# Reading a Nanobody Interface on a DUF1844 Protein, One Substitution at a Time

## The starting design and how it sits

The target was a DUF1844 domain-containing protein from a Myxococcales bacterium, and the binder was a nanobody, a single antibody domain that reaches its partner mainly through three loops, CDR1, CDR2 and CDR3. Residues in both chains are numbered sequentially from the first one shown.

Target sequence: MTAPEPSLSDLAEFIAALALAAMGRSPIPGEELPVDRDRAQWLIGLIGKLEASLGPQVDATERQQIVQVLSQLRGLYAKL

Starting nanobody: QVQLQESGGGVVGPGGSLRLACAFSGRISIAWSIAWFRQTPGEERDFVAAIRLYDGKTSYGDFVEGRFTITRDNAKNTVNLQMNFLKPEDTADYYCAAIPPLALDPEYYYWGQGTQVTVSS

A model of the two together, with the target as the first chain:
């Protein structure tokens, strides 16, 4: 990894990876994961709380990235 | 910008070994995976192996049958594919890919240029 300073969107992306794994989803074709709906919902909620806690000093682009991640995860969760 | 460069391809006899390397750079977080795919002319890319960056979990295509090992060298930002007991059917172009966690389709992966592996008697 190149090493720019970690951002809040990087943190949200990491939590998103955990949520996707809890939904049994992986972009890797050979990987099969068990589904844990409660864990997935809880992890998505964590990103929601992160987003809700953002103050006015947070860059608008970074806020948008977190909102988009959250929207995508909620859409995937609804299809479980 | 995410960039990947494969190396280590070549020609080897049946039963031989090769070690492929994928050097990656750009904004790739530990939430991503790095994977190897292979392709023969006129066919779709087949999944070979993947490694999830944050915990090192690996996955392999069924045809690998324990012959290949994917590893990561954190210090060098590289992922390696050790290929042992090579067969003529392993002849293909091998591609490295960087996979963001929300990329649900291979069209959203970041791809290298490929390196040719030829197994011939």

Everything said here about structures and outcomes was computed by models; none of it was measured at the bench.

The starting design was modelled against two kinds of surface. One was helical, with acidic D10 and E13 beside hydrophobic F14, A17, L20, V69 and L76. The other was a loop running through P27, I28, P29 and E31. The binder's CDR1 covered the first helical stretch: R27 formed a salt bridge with D10, S29 and W32 hydrogen-bonded to E13, and I30 and A31 lay against F14. S33 and A50 met the target's I28, while framework residues F37 and F47 leaned on P29. In CDR2, Y54 touched F14 and K57 paired its charge with E31. CDR3 supplied I99 against P27, P101 against E13 and A17, L102 against L20, V69 and Q72, and L104 against L76. Y109 hydrogen-bonded to the backbone of P27.

## Around F14, E31 and the P27 loop

The first variant was A31N/A50I/R52N. In the binder, A31 rested on the target's E13 and F14, A50 on I28, and R52 only grazed E31. Predicted affinity was lower than the incumbent's, so the starting design stayed in place. N31 kept F14 but lost E13, I50 spread over P27 and I28, and N52 held nothing steadily. The neighboring I30 also lost F14. Polar asparagine is probably a poorer partner than alanine for an aromatic ring, though the three changes were not separated.

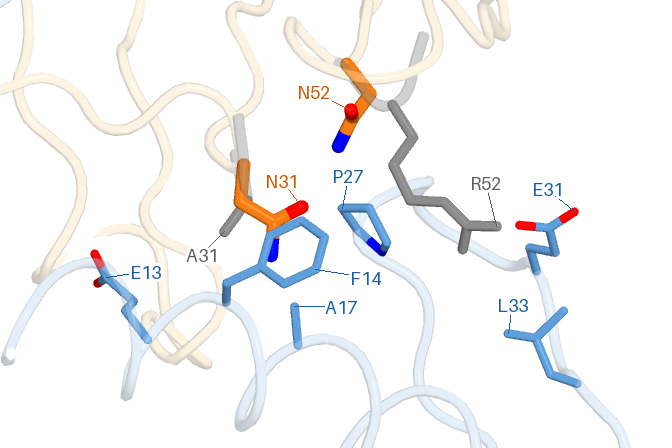
Close-up of A31N and R52N near target residues E13, F14, A17, P27, E31 and L33, with the old side chains gray, the new ones orange and the target's residues blue. Dashes in these pictures mark polar contacts in a single prediction; the description keeps to bonds found in a majority of the models.

Next came S29G/P101W/L104I. S29 had hydrogen-bonded to the target's E13, P101 had touched E13 and A17, and L104 had covered L76. This variant scored below the incumbent, which was kept. The model did not settle on a reliable placement, so the new contacts cannot be read. One likely contributor is glycine at 29, which has no side chain to hydrogen-bond with E13.

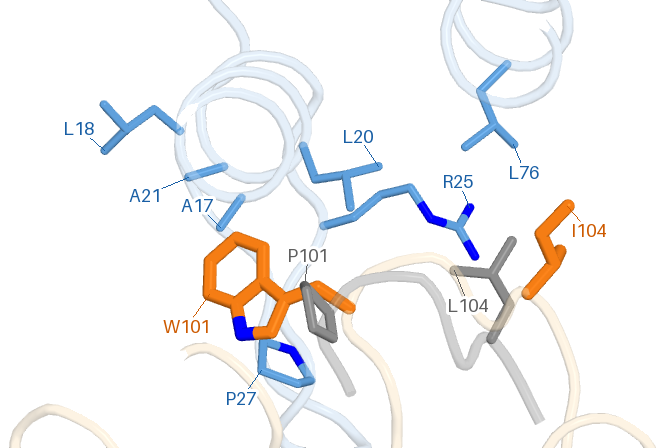
Close-up of P101W and L104I beside target residues A17, L18, L20, A21, R25, P27 and L76.

Y54T/S59M/Y109W changed two CDR2 positions and one in CDR3. Y54 had lain against the target's F14, S59 had brushed I28 and E31, and Y109 had hydrogen-bonded to the backbone of P27. The result was roughly level with the incumbent, which was retained. T54 still met F14, M59 made firmer contact with I28 and E31, and W109 swapped the hydrogen bond for packing against P27. Elsewhere, L102 gained A16 and L104 gained P27. The added nonpolar contact may simply have offset the lost hydrogen bond.

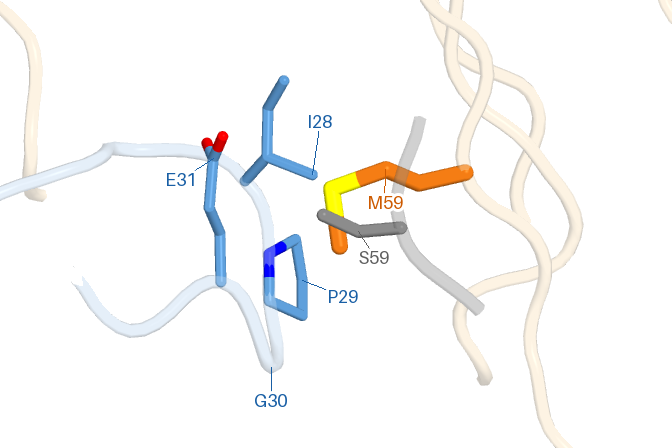
Close-up of S59M near target residues I28, P29, G30 and E31.

R27S/I30Y/S33I/S59R followed. R27 held the salt bridge with the target's D10, I30 touched F14, S33 touched I28, and S59 sat lightly near I28 and E31. Predicted affinity fell below that of the incumbent, which carried on unchanged. S27 and Y30 had no steady partners, whereas I33 reached P27 and I28, and R59 engaged I28 and E31. Serine carries no charge to pair with D10, and that loss plausibly outweighed the gains.

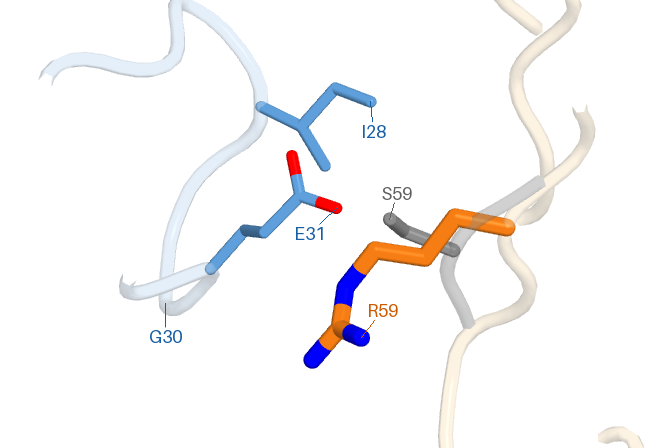
Close-up of S59R near target residues I28, G30 and E31.

## Beside I28 and along the D10–E13 edge

G26R/A50Q paired a CDR1 position that barely reached the target's M1 with a CDR2 alanine resting on I28. The variant scored far below the incumbent, and neither substitution was kept. Its pose was too uncertain to assign contacts. Glutamine is larger and more polar than alanine, which may suit the space beside hydrophobic I28 poorly; the share owed to G26R is unknown.

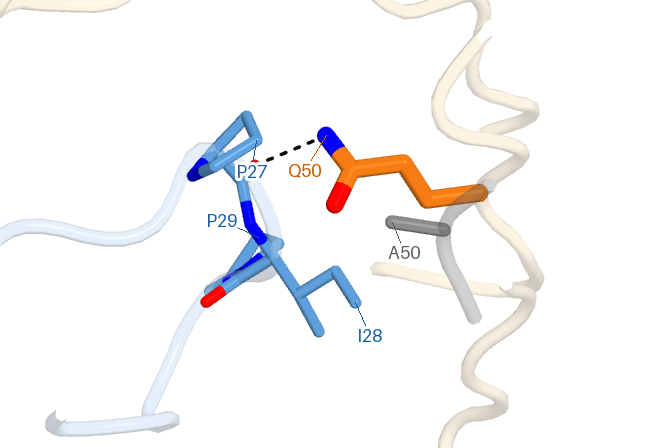
Close-up of A50Q near target residues P27, I28 and P29.

R27Y/S33V/A50N/L104H touched all three loops. R27 was salt-bridged to the target's D10, S33 and A50 both met I28, and L104 covered L76. Predicted affinity was much lower, leaving the incumbent as it was. No dependable contacts emerged for the new side chains. Tyrosine cannot replace arginine's positive charge opposite D10, a reasonable partial explanation among four simultaneous changes.

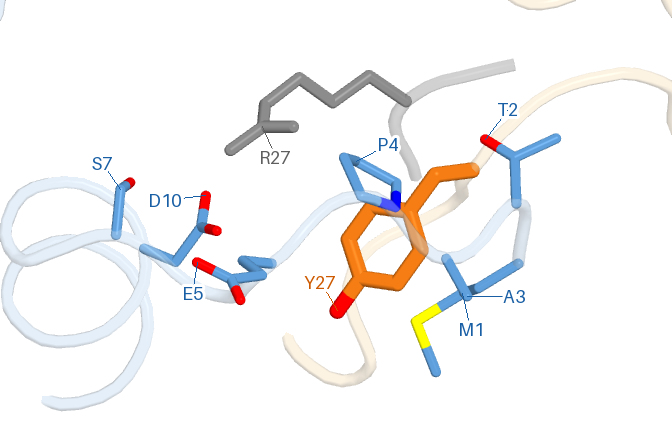
Close-up of R27Y, laid onto the earlier design's pose, near target residues M1, T2, A3, P4, E5, S7 and D10.

In W32H/P100Y, the binder's W32 had hydrogen-bonded to the target's E13, while P100 had only skimmed P27. The variant ranked below the incumbent and was set aside. The model gave no trustworthy view of H32 or Y100. Histidine is smaller than tryptophan and may fill the site by E13 less well, but P100Y could also have contributed.

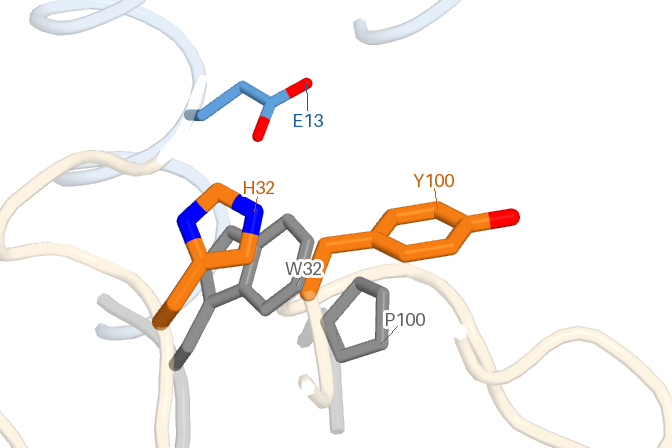
Close-up of P100Y and W32H near target residue E13.

R27Q/S33M/L102Y again altered the partner of D10 and the serine beside I28, together with L102, which had packed against the target's L20, V69 and Q72. It scored far below the incumbent, which remained the reference. The predicted placement was not firm enough to show what replaced those contacts. Glutamine is polar but uncharged, so the salt bridge with D10 could not be kept; the effects of M33 and Y102 remain entangled with that loss.

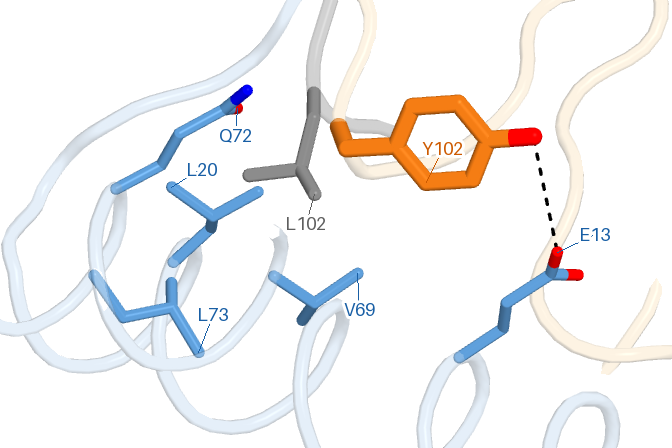
Close-up of L102Y near target residues E13, L20, V69, Q72 and L73.

## The CDR1 tip and the hydrophobic side of CDR3

I28Y/S29F/I30M rebuilt three consecutive CDR1 residues. The binder's I28 had no steady target contact, S29 hydrogen-bonded to E13, and I30 rested on F14. Predicted affinity dropped far below the incumbent's, and the original CDR1 was kept. The new contacts could not be resolved. Phenylalanine's side chain cannot hydrogen-bond to E13 as serine's did, which may account for part of the fall.

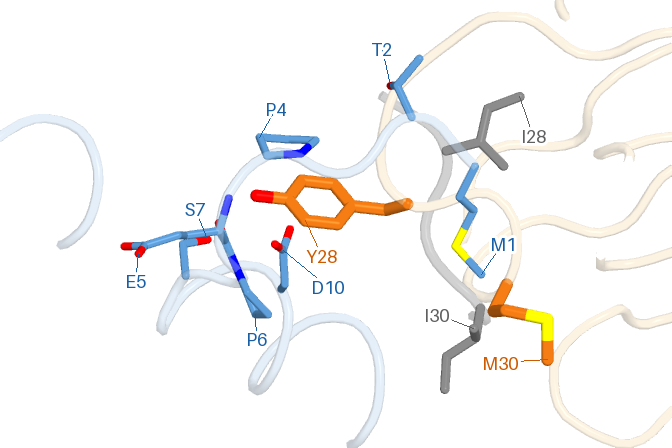
Close-up of I28Y and I30M, laid onto the earlier design's pose, near target residues M1, T2, P4, E5, P6, S7 and D10.

W32K/I99D/P101K introduced three charged side chains. W32 had hydrogen-bonded to the target's E13, I99 had packed on P27, and P101 had touched E13 and A17. The outcome was far below the incumbent, which was retained. No reliable set of new contacts was predicted. Placing charge against nonpolar P27 and A17 probably carried a cost, even with acidic E13 close by.

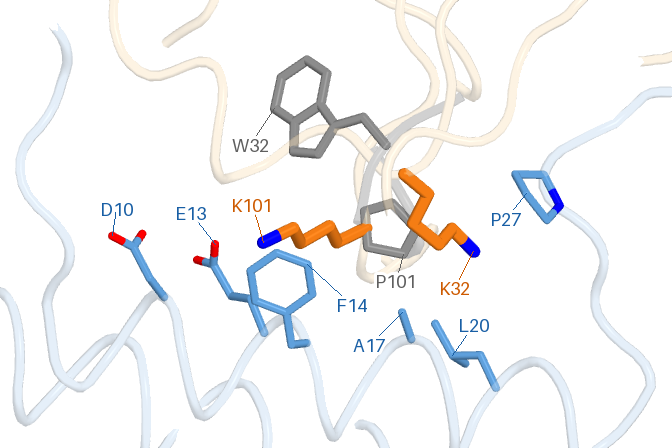
Close-up of P101K and W32K near target residues D10, E13, F14, A17, L20 and P27.

A31V/L104V made two small hydrophobic exchanges. The binder's A31 lay against the target's E13 and F14, and L104 against L76. This variant also scored far below the incumbent, so neither valine was carried forward. Its binding pose was unresolved. Valine is bulkier than alanine and may crowd the E13–F14 surface, although the shorter side chain at 104 could matter as well.

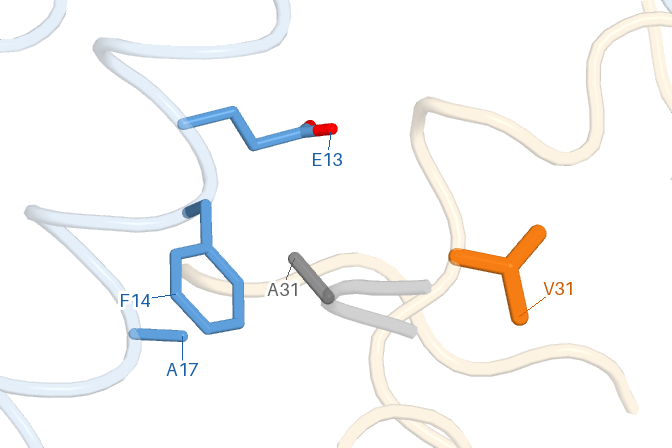
Close-up of A31V, laid onto the earlier design's pose, near target residues E13, F14 and A17.

## The E13–F14 stretch and the neighboring helical face

S29N/D55N changed one CDR1 and one CDR2 residue. S29 hydrogen-bonded to the target's E13; D55 had no steady target contact. Predicted affinity was higher, and this variant became the incumbent, carrying both asparagines forward. N29 kept its hydrogen bond to E13, packed against that residue, and added a side-chain hydrogen bond to the backbone of D10. A31 lost its contact with E13, and N55 still touched nothing steadily. Asparagine's larger polar side chain offers more hydrogen-bonding capacity than serine's, a likely advantage here, though D55N was not tested alone.

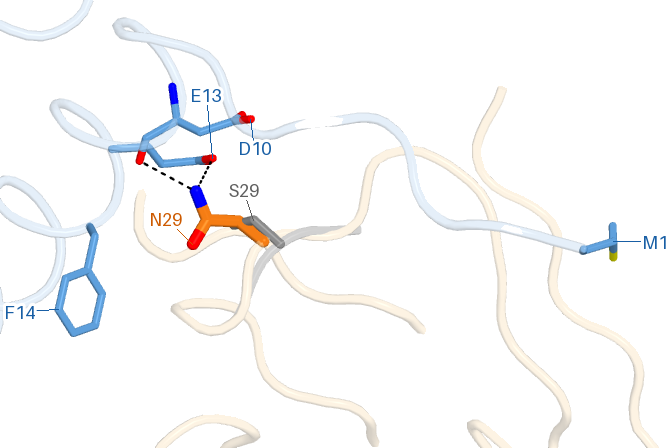
Close-up of S29N near target residues M1, D10, E13 and F14.

A31G/P101M was built on that new incumbent. A31 now touched the target's F14, and P101 touched E13 and A17. The variant scored below the incumbent, which kept A31 and P101. G31 merely grazed F14. M101 reached E13, F14 and A17, and L102 gained E13, but L104 lost L76, R27 lost a hydrogen bond to S7, and N29 lost its bond to the backbone of D10. Those losses may have outweighed methionine's broader nonpolar contact.

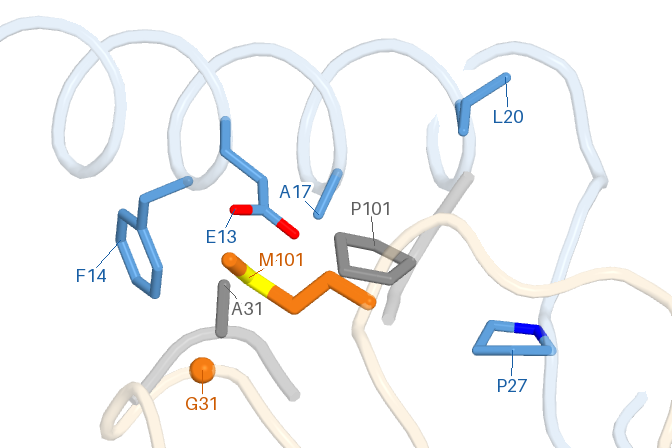
Close-up of P101M and A31G near target residues E13, F14, A17, L20 and P27.

I30P/A31G/P101M joined the same pair to a third substitution. In the incumbent, I30 had no steady target contact, A31 touched F14, and P101 touched E13 and A17. Predicted affinity was far higher, and all three changes entered the new incumbent. P30 packed on F14, G31 stayed at the margin of F14 and A17, and M101 settled against A17, L20 and A21. N29 gained F14, Y54 gained L18 and K57 gained packing on E31, while F37 lost P29 and L104 lost L76. Since the preceding variant lacked only I30P, the comparison isolates proline's benefit on this background. Its nonpolar contact with F14 probably helped; whether I30P would help alone is unknown.

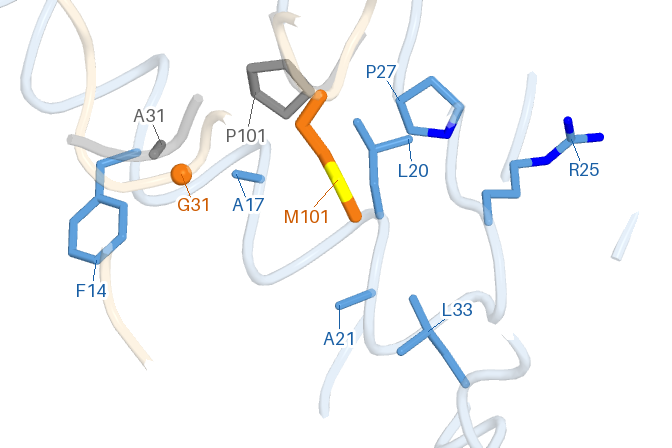
Close-up of P101M and A31G near target residues F14, A17, L20, A21, R25, P27 and L33.

P30L/S33V/M101P tested the new arrangement. P30 touched the target's F14, S33 touched I28, and M101 covered A17, L20 and A21. The variant ranked below the incumbent, which kept P30, S33 and M101. L30 still met F14 and V33 reached P27 and I28, but P101 returned to E13 and A17. N29 lost its packing on E13 and F14, and K57 lost its packing on E31, despite gains by R27 at P4 and L102 at Q72. Proline's smaller nonpolar surface at 101 may explain part of the decline. Contact with F14 at position 30 was evidently not sufficient.

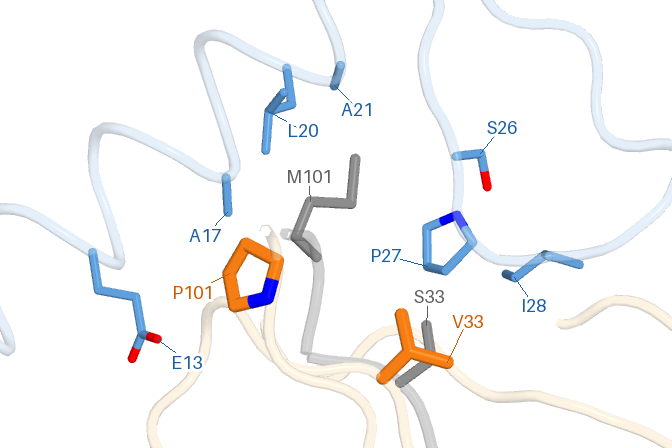
Close-up of M101P and S33V near target residues E13, A17, L20, A21, S26, P27 and I28.

## The CDR3 center and its flank

L102W/A103G altered adjacent CDR3 residues. L102 packed on the target's L20 and V69, while A103 only skimmed P27. The variant scored far below the incumbent, and both original residues were retained. Its new contacts were not reliably placed. Tryptophan may be too large for the site leucine occupied, though A103G was not separated from it.

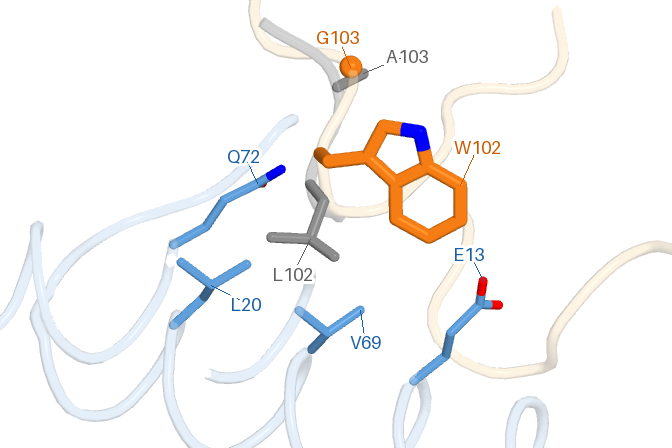
Close-up of L102W and A103G near target residues E13, L20, V69 and Q72.

I28T/D105E/Y108N/Y109G changed residues with little direct involvement: the binder's I28, D105 and Y108 had no steady target contacts, and Y109 only brushed P27. Predicted affinity was higher, and all four substitutions joined the new incumbent. E105 made slight contact with P27, while T28, N108 and G109 had no steady partners. Elsewhere, F37 regained P29, L104 regained L76 and L102 gained A16, although K57 lost L33. These shifts accompanied the improvement, but the contacts do not show which substitution caused it.

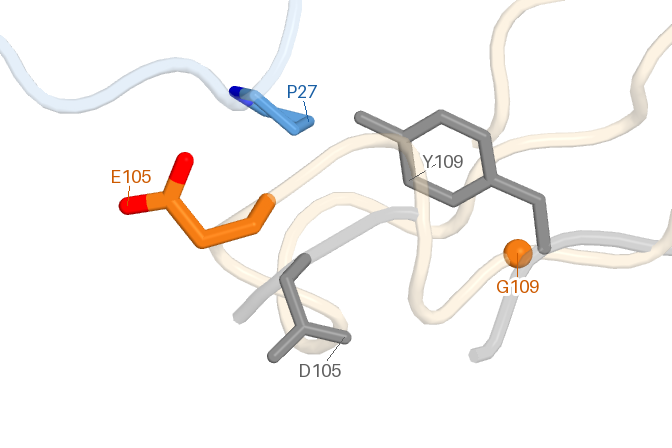
Close-up of Y109G and D105E near target residue P27.

## The assembled interface

That last variant was the overall best, predicted to bind far more strongly than the starting design.

Final nanobody: QVQLQESGGGVVGPGGSLRLACAFSGRTNPGWSIAWFRQTPGEERDFVAAIRLYNGKTSYGDFVEGRFTITRDNAKNTVNLQMNFLKPEDTADYYCAAIPMLALEPENGYWGQGTQVTVSS

Its predicted interface was confident. R27 kept the salt bridge with the target's D10, and K57 and R52 both paired with E31. N29 and W32 held the polar edge near D10 and E13, while P30 and Y54 met F14. M101, L102 and L104 covered the nonpolar helical surface.

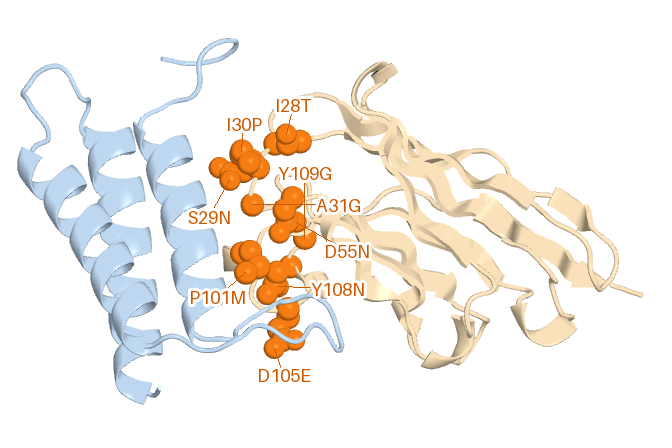
The whole final complex, with the target pale blue, the binder pale orange and the side chains that differ from the start shown as orange spheres.

## What this target wants from a binder

The predictions favor a positive charge at position 27 opposite the target's D10; serine, tyrosine and glutamine all appeared in lower-scoring variants, though always with other changes. Position 29 favors a side chain able to hydrogen-bond near D10 and E13, with asparagine the best supported choice. Tryptophan at 32 is worth keeping, since histidine and lysine both accompanied losses.

Against F14, proline at 30 has the clearest support, specifically alongside G31 and M101. Near I28, small residues at 33 and 50 are the safer choice: larger replacements sometimes gained contacts without a better prediction. Positive charge at 57, and in the final model at 52, suits E31.

In CDR3, the predictions favor nonpolar side chains at 99, 101, 102 and 104. Methionine at 101 depends on its CDR1 surroundings, and leucine is the safer choice at 102 and 104. Charge at 99 or 101 and bulky aromatics at 101 or 102 are best avoided, with the caution that none was tested alone. Position 109 appears more permissive, having accepted tryptophan without clear change and glycine within an improved combination. The broader lesson is to judge substitutions by how the whole interface settles, because an added contact did not reliably bring higher predicted affinity.